A binder for this site on a BrnT family toxin had to solve a problem of mixed chemistry. Strands bearing aliphatic and aromatic side chains lay beside helices rich in lysine and other polar residues, so any partner had to cover nonpolar surface while leaving the nearby charges paired or solvated.

The target sequence was: MKFDIIRIDPLTERKIYEKHNILTKEIILVLKENRPIFKKVGGDQIIAIGLYNRYITIFFRYNPKKKQATITTAYPSDKKQIKYYKKIRM

The starting binder, a 117-residue nanobody, was: QVQLVESGGGLVQAGDSLRLSCAASGRTFNIIRMGWFRQAPGKERERVASIDIFTESTDYADSVKGRFTISRDNAKRTLYLQMNTLKPEDTAVYYCAAKKPYEDWYWGQGTQVTVSS

Folding the sequences together gives this model.
Amino acid sequence: MKFDIIRIDPLTERKIYEKHNILTKEIILVLKENRPIFKKVGGDQIIAIGLYNRYITIFFRYNPKKKQATITTAYPSDKKQIKYYKKIRM
Amino acid sequence: QVQLVESGGGLVQAGDSLRLSCAASGRTFNIIRMGWFRQAPGKERERVASIDIFTESTDYADSVKGRFTISRDNAKRTLYLQMNTLKPEDTAVYYCAAKKPYEDWYWGQGTQVTVSS
Repeated sequence: MKFDIIRIDPLTERKIYEKHNILTKEIILVLKENRPIFKKVGGDQIIAIGLYNRYITIFFRYNPKKKQATITTAYPSDKKQIKYYKKIRM
Repeated sequence: QVQLVESGGGLVQAGDSLRLSCAASGRTFNIIRMGWFRQAPGKERERVASIDIFTESTDYADSVKGRFTISRDNAKRTLYLQMNTLKPEDTAVYYCAAKKPYEDWYWGQGTQVTVSS
């Protein structure tokens, strides 16, 4: 999956940091670099799980014409998600 | 706010099958898990089945294992519960539920399932 634009609303960015201690930099690196697993989950919504310092799960809406992701939330991945990632990427 | 609307409940005979549907609308982003819960008169609401949206891992109450199957249609944002070999003790109001990170479950209004002998 390719990304030309990654957007996050300032309120969402602050909420993710305050609730989950996740920086937007980590979200961008997971999406663009570290071989994340993507899954479509309805409409234009996609979930990614990937590793940068720790496993994080990212929800975003994707516009394929603009190659644009709009981040809606992110949080530390749970044990089942990490196990799933390792099964697919190992 | 996410809105959940159940359908497919009704009156059936013991041994019959029934399929429940739940349509999700409104603020449907960030849902990490969906499930079916039920509440019989005078009892607490109990989890029947759940599905993780990312891993698709399922979990079932012991009383329904082997008889009920939860599934999801990603394109339609619809959750299903296939209920086979129904028993009178399955009689309850069935609720669709959705979980978002760090929030309590969101609930539908429920659909009545009645299983008679």

Residues were numbered sequentially along each chain, without an antibody numbering scheme. All structures and effects on binding were a prediction model's estimates, presumably reasonable but never measured. The starting nanobody, which could not be placed reliably on the target, served as the first lead.

The first mutant combined N30G in CDR1 with E56F in CDR2, and its predicted binding to the target was lower. It removed an amide side chain and exchanged a carboxylate for an aromatic ring. Neither parent nor mutant had a dependable pose, so contacts could not explain the decline, and the starting sequence remained the current lead.

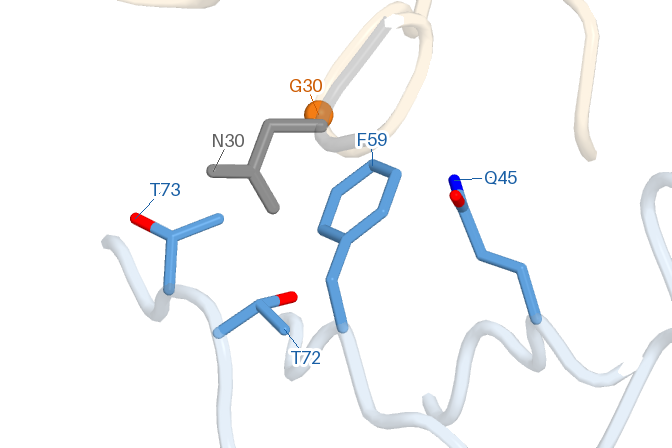
Binder N30G is shown with the old residue in gray, the new one in orange, and target Q45, F59, T72 and T73 in blue. These views use one predicted model apiece and draw its polar contacts as dashes; the description keeps to bonds found in a majority of the models.

The computed binding outlook for I32K, in CDR1, was strongly positive. The nanobody now took a defined pose, with K32 grazing target F59 and Y75. A lysine can lay its methylenes along aromatic rings while keeping its charge in water, which may have suited this spot, although such light contact hardly explained so large a gain. I32K became the current lead.

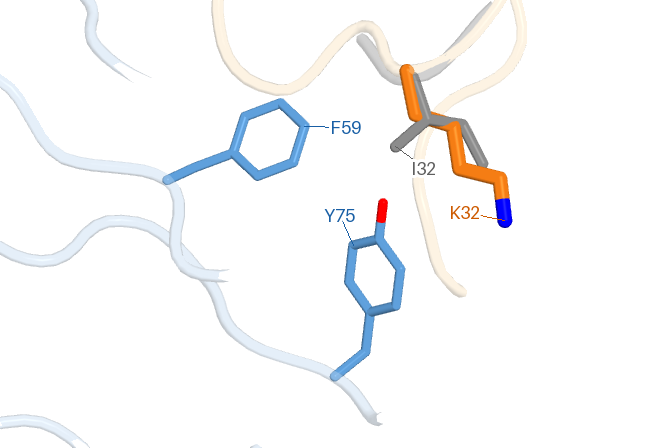
Binder I32K is shown beside target F59 and Y75.

K32W was predicted to strongly disfavor complex formation. The light contact with target F59 and Y75 gave way to an uncertain placement of the whole binder. Aromatic neighbors were evidently no guarantee that another ring would fit, and the rigid indole may have been too bulky. K32 was kept.

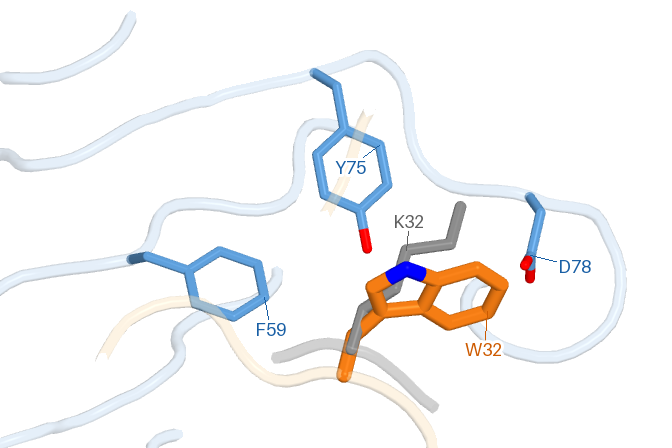
Binder K32W is shown with target F59, Y75 and D78.

For T55S, in CDR2, modelled binding was much lower. Binder T55 had rested against target Q81 and Y84, whereas the mutant had no reliable pose. Serine keeps the hydroxyl but lacks the methyl group. This particular lead may have had little packing to spare, though the contacts did not establish a need for the methyl itself. The substitution was dropped.

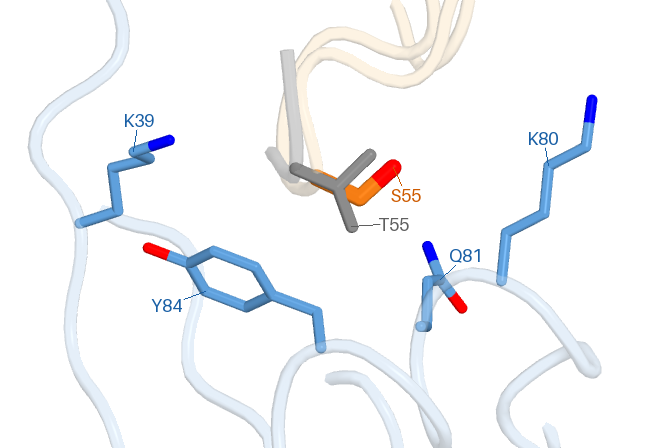
Binder T55S is shown among target K39, K80, Q81 and Y84.

N30Y + T55L had a strongly negative predicted binding outlook. In the current lead, N30 made a backbone hydrogen bond to target Q45, hydrogen-bonded to target T72, and lay against target T72 and T73, while binder T55 touched target Q81 and Y84. With both side chains enlarged, no clear pose remained. Crowding was plausible at either position, but their effects could not be separated, and neither substitution was kept.

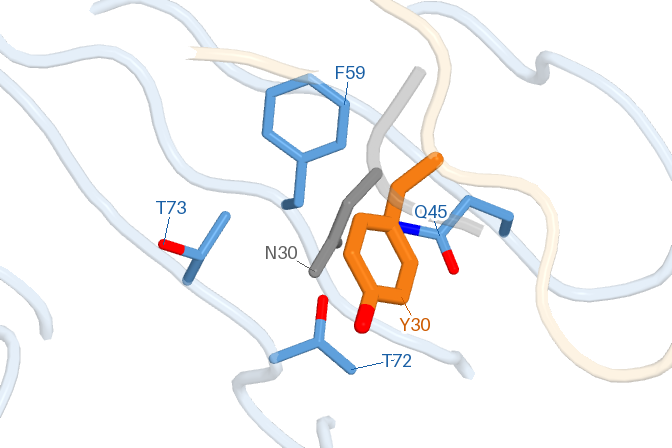
Binder N30Y is shown with target Q45, F59, T72 and T73.

N30E was expected to strongly disfavor the complex. The polar contacts with target Q45 and T72 could no longer be assigned, because the pose became uncertain. Glutamate is longer than asparagine, carries a charge and cannot donate a side-chain hydrogen bond. As a single substitution, it suggested that a short, neutral amide suited this stretch of target strand. N30 stayed.

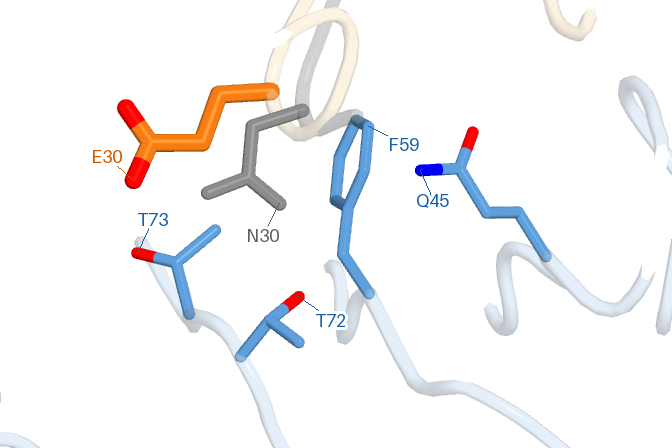
Binder N30E is shown near target Q45, F59, T72 and T73.

For I53K, in CDR2, predicted binding was far lower. Binder I53 had made a nonpolar contact with target V41, and the lysine mutant found no settled position. Placing a charge against valine, on a target face already rich in lysine, probably cost more than it returned. The current lead was unchanged.

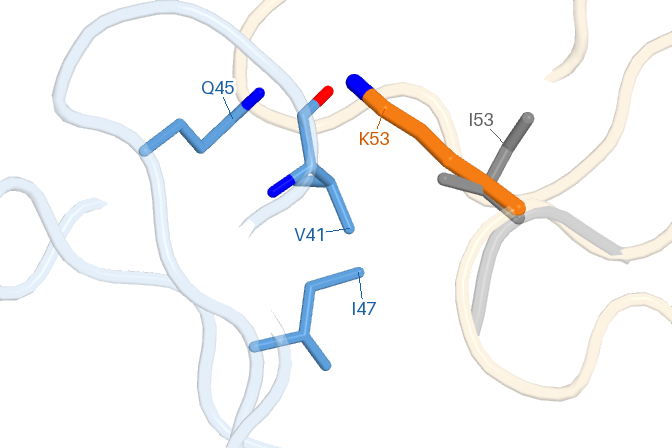
Binder I53K, overlaid on the earlier design's pose, is shown with target V41, Q45 and I47.

The modelled outlook for F29S + N30L was strongly negative. Binder F29 had only brushed target Q45 and R61, while N30 supplied hydrogen bonds to target Q45 and T72. The mutant could not be placed with confidence. Leucine is close to asparagine in size but has no polar group, so the result fitted a need for the amide, although F29S could have contributed. Both were discarded.

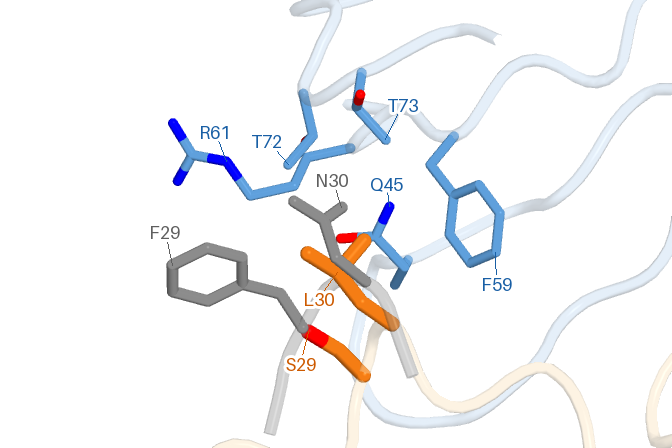
Binder F29S + N30L is shown with target Q45, F59, R61, T72 and T73.

I31P + F54N was computed to weigh heavily against complex formation. Binder I31 had made only glancing contact with target F59. Binder F54, however, had lain against target I37, K39, I47, I49 and Y84, with a backbone hydrogen bond to K39. The mutant lacked a dependable pose. Asparagine would be a poor match for that largely nonpolar patch, and proline could have distorted CDR1, so either might have been responsible. Neither was carried forward.

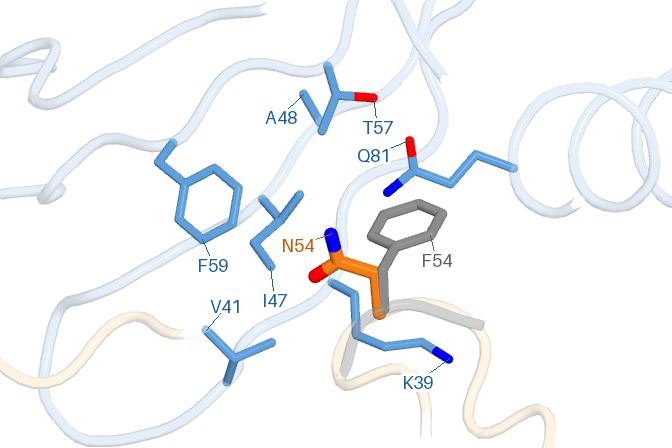
Binder F54N, overlaid on the earlier design's pose, is shown with target residues including K39, V41, I47 and Q81.

For N30G + P101D, predicted binding was much lower. Binder N30 had hydrogen-bonded to target Q45 and T72, and binder P101, in CDR3, had rested on target Y75. The mutant's placement was uncertain. Losing the amide or putting a carboxylate against the aromatic ring could each have been costly, and both substitutions were dropped.

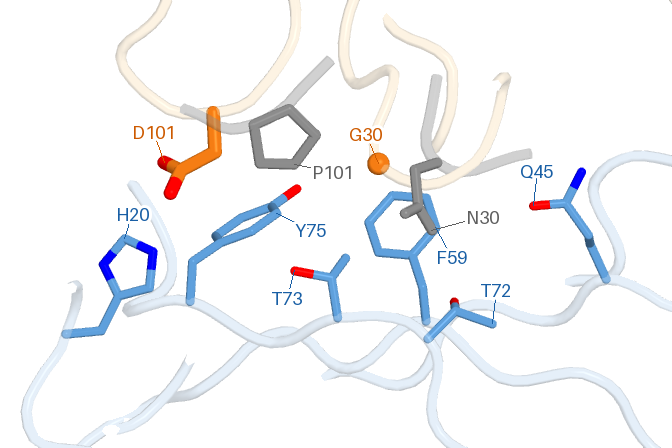
Binder N30G + P101D is shown with target H20, Q45, F59, T72, T73 and Y75.

The computed binding outlook for F29W + F54L was strongly positive. W29 only skimmed target Q45, and the faint contact with target R61 disappeared. L54 preserved the backbone hydrogen bond to target K39 and nestled against target I47, I49, Q81 and Y84. Elsewhere, binder K32 closed in on target F59, binder D52 gained a hydrogen bond to target Q81, and binder I53 gained a backbone hydrogen bond to target K39. A smaller, still hydrophobic residue at position 54 may have let CDR2 seat more closely, but neither substitution was tested alone. This mutant became the current lead, with K32 retained.

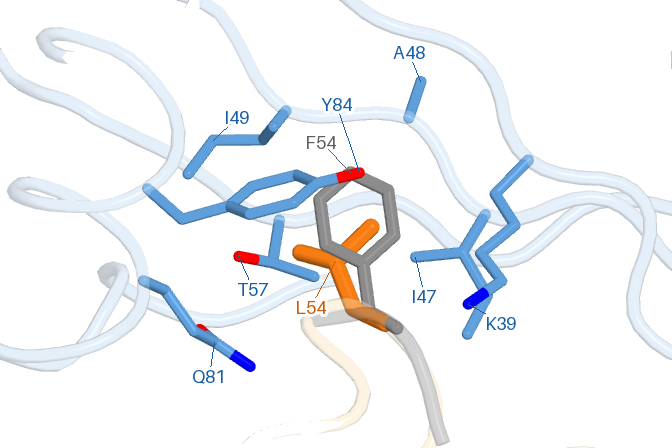
Binder F54L is shown with target residues including K39, I47, I49, Q81 and Y84.

W29S + Y102T was predicted to disfavor complex formation. Position 29 stayed peripheral, with serine brushing target Q45 and T72. Binder Y102, in CDR3, had lain against target K15, K19 and H20 and hydrogen-bonded to H20 and the backbone of target A74, whereas T102 scarcely reached K19 and H20. Losing the tyrosine's reach seemed the likelier cause, though it was not isolated. Neither substitution was kept.

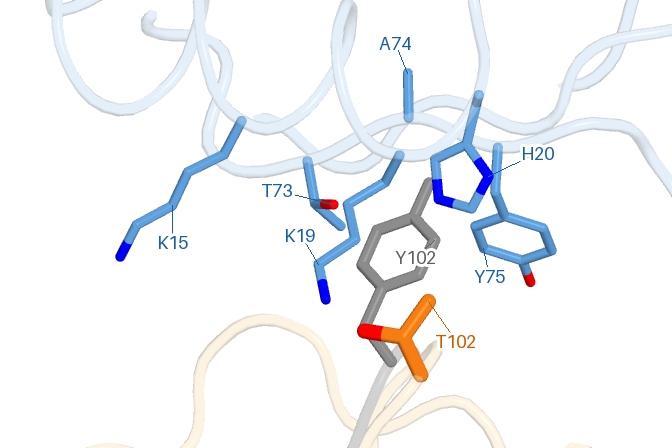
Binder Y102T is shown with target K15, K19, H20, T73, A74 and Y75.

For T55Y, modelled binding was far lower. Tyrosine kept threonine's contacts with target Q81 and Y84, added target K80, and hydrogen-bonded to the backbone of K80 and Q81. CDR1 contacts shifted too: binder W29 and N30 settled onto target T72 and F59 respectively, while binder K32 lost its packing against target F59 and Y75. The local gains did not explain the decline, but the large ring may have tilted the binder. T55 was retained.

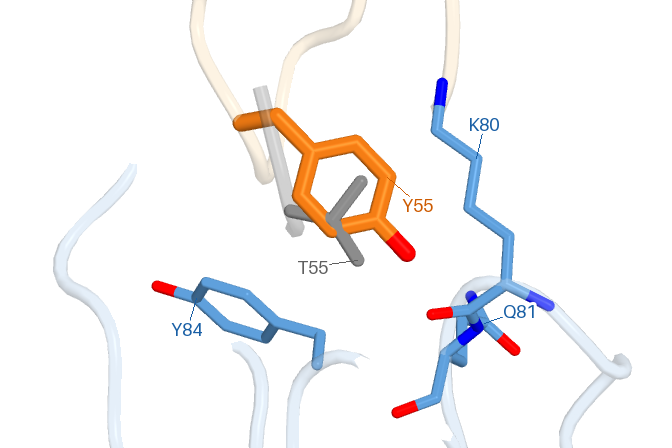
Binder T55Y is shown beside target K80, Q81 and Y84.

R33E + T55S had a positive predicted binding outlook. Binder R33, in CDR1, had made no consistent contact, while E33 just reached target K80. S55 stayed against target Y84 but no longer against Q81. Binder D52 and S57 now met target K80, and framework R77 met target G42, although binder I53 lost its backbone hydrogen bond to target K39. Reversing the charge near K80 may have eased repulsion. T55S alone had fared badly in an earlier lead, so E33 or the changed background may have compensated. Both substitutions entered the current lead.

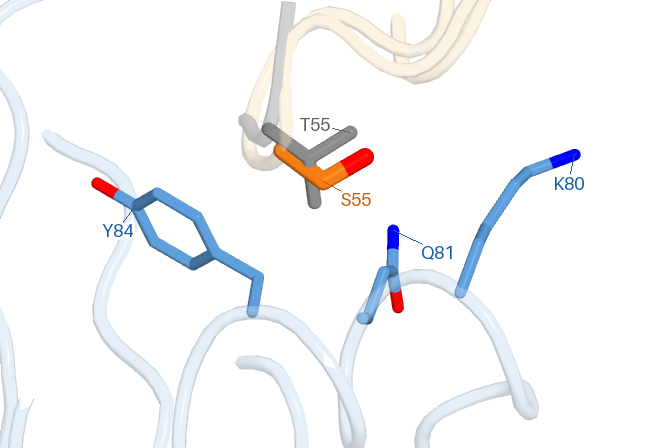
Binder T55S is shown with target K80, Q81 and Y84.

K32N + D52Y was computed to strongly disfavor the complex. Binder K32 had leaned on target Y75, whereas N32 only grazed F59 and Y75. Binder Y52 removed a like-charge pairing with target D78 and hydrogen-bonded to target K80, but gave up aspartate's bond to target Q81. Binder I53 and S57 lost packing against target I47 and K80, and binder R77 lost its hydrogen bond to the target G42 backbone. Either the shorter residue at 32 or the bulk at 52 could have unseated the interface, and both were discarded.

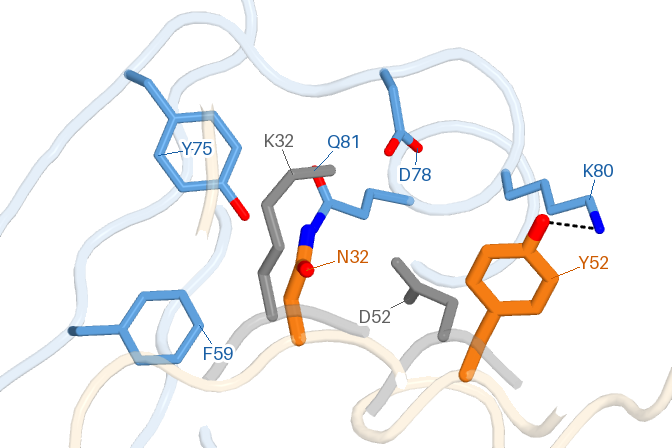
Binder K32N + D52Y is shown with target F59, Y75, D78, K80 and Q81.

For S57G + P101E, predicted binding was lower. Glycine kept only a trace of serine's contact with target K80, while E101 retained proline's contact with target Y75 and added H20. Binder D52 also lost its packing against K80, and framework R72 lost a hydrogen bond to the target V41 backbone. Either substitution may have loosened its loop, and the current lead stood.

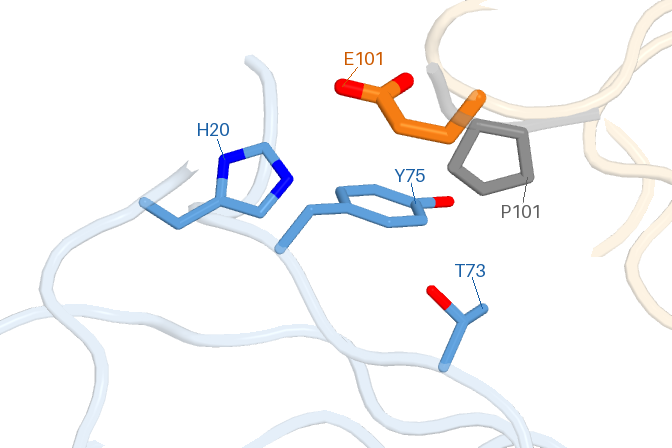
Binder P101E is shown with target H20, T73 and Y75.

The best design carried F29W + I32K + R33E + F54L + T55S. It had a confidently modelled interface and was predicted to bind far better than the start.

Its sequence was: QVQLVESGGGLVQAGDSLRLSCAASGRTWNIKEMGWFRQAPGKERERVASIDILSESTDYADSVKGRFTISRDNAKRTLYLQMNTLKPEDTAVYYCAAKKPYEDWYWGQGTQVTVSS

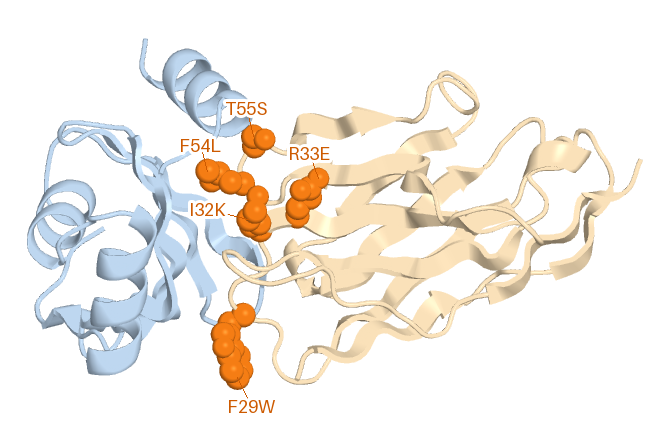
The whole final complex is shown with the target in pale blue, the binder in pale orange, and the side chains that differ from the start as orange spheres.

The predictions favored a hydrophobic center in CDR2, with binder I53 against target V41 and I47, and binder L54 against target I47, I49 and Y84. Around it they favored small or acidic side chains: binder D52 hydrogen-bonded to target Q81, S55 touched target Y84, E56 formed a salt bridge with target K39, and S57 and E33 lay near target K80. In CDR1 they favored a short amide at 30 for target T72 and lysine at 32 along target Y75. In CDR3 they favored proline at 101 on the same ring and tyrosine at 102 reaching target H20 and A74. Framework R72, N74 and R77 added contacts at target V41 and G42. The predictions argued against tryptophan at 32, lysine at 53, bulk at 55 and replacing N30. Less certainly, since these changes came in pairs, they also argued against a large ring at 52, a polar residue at 54, an acid at 101 and a short side chain at 102.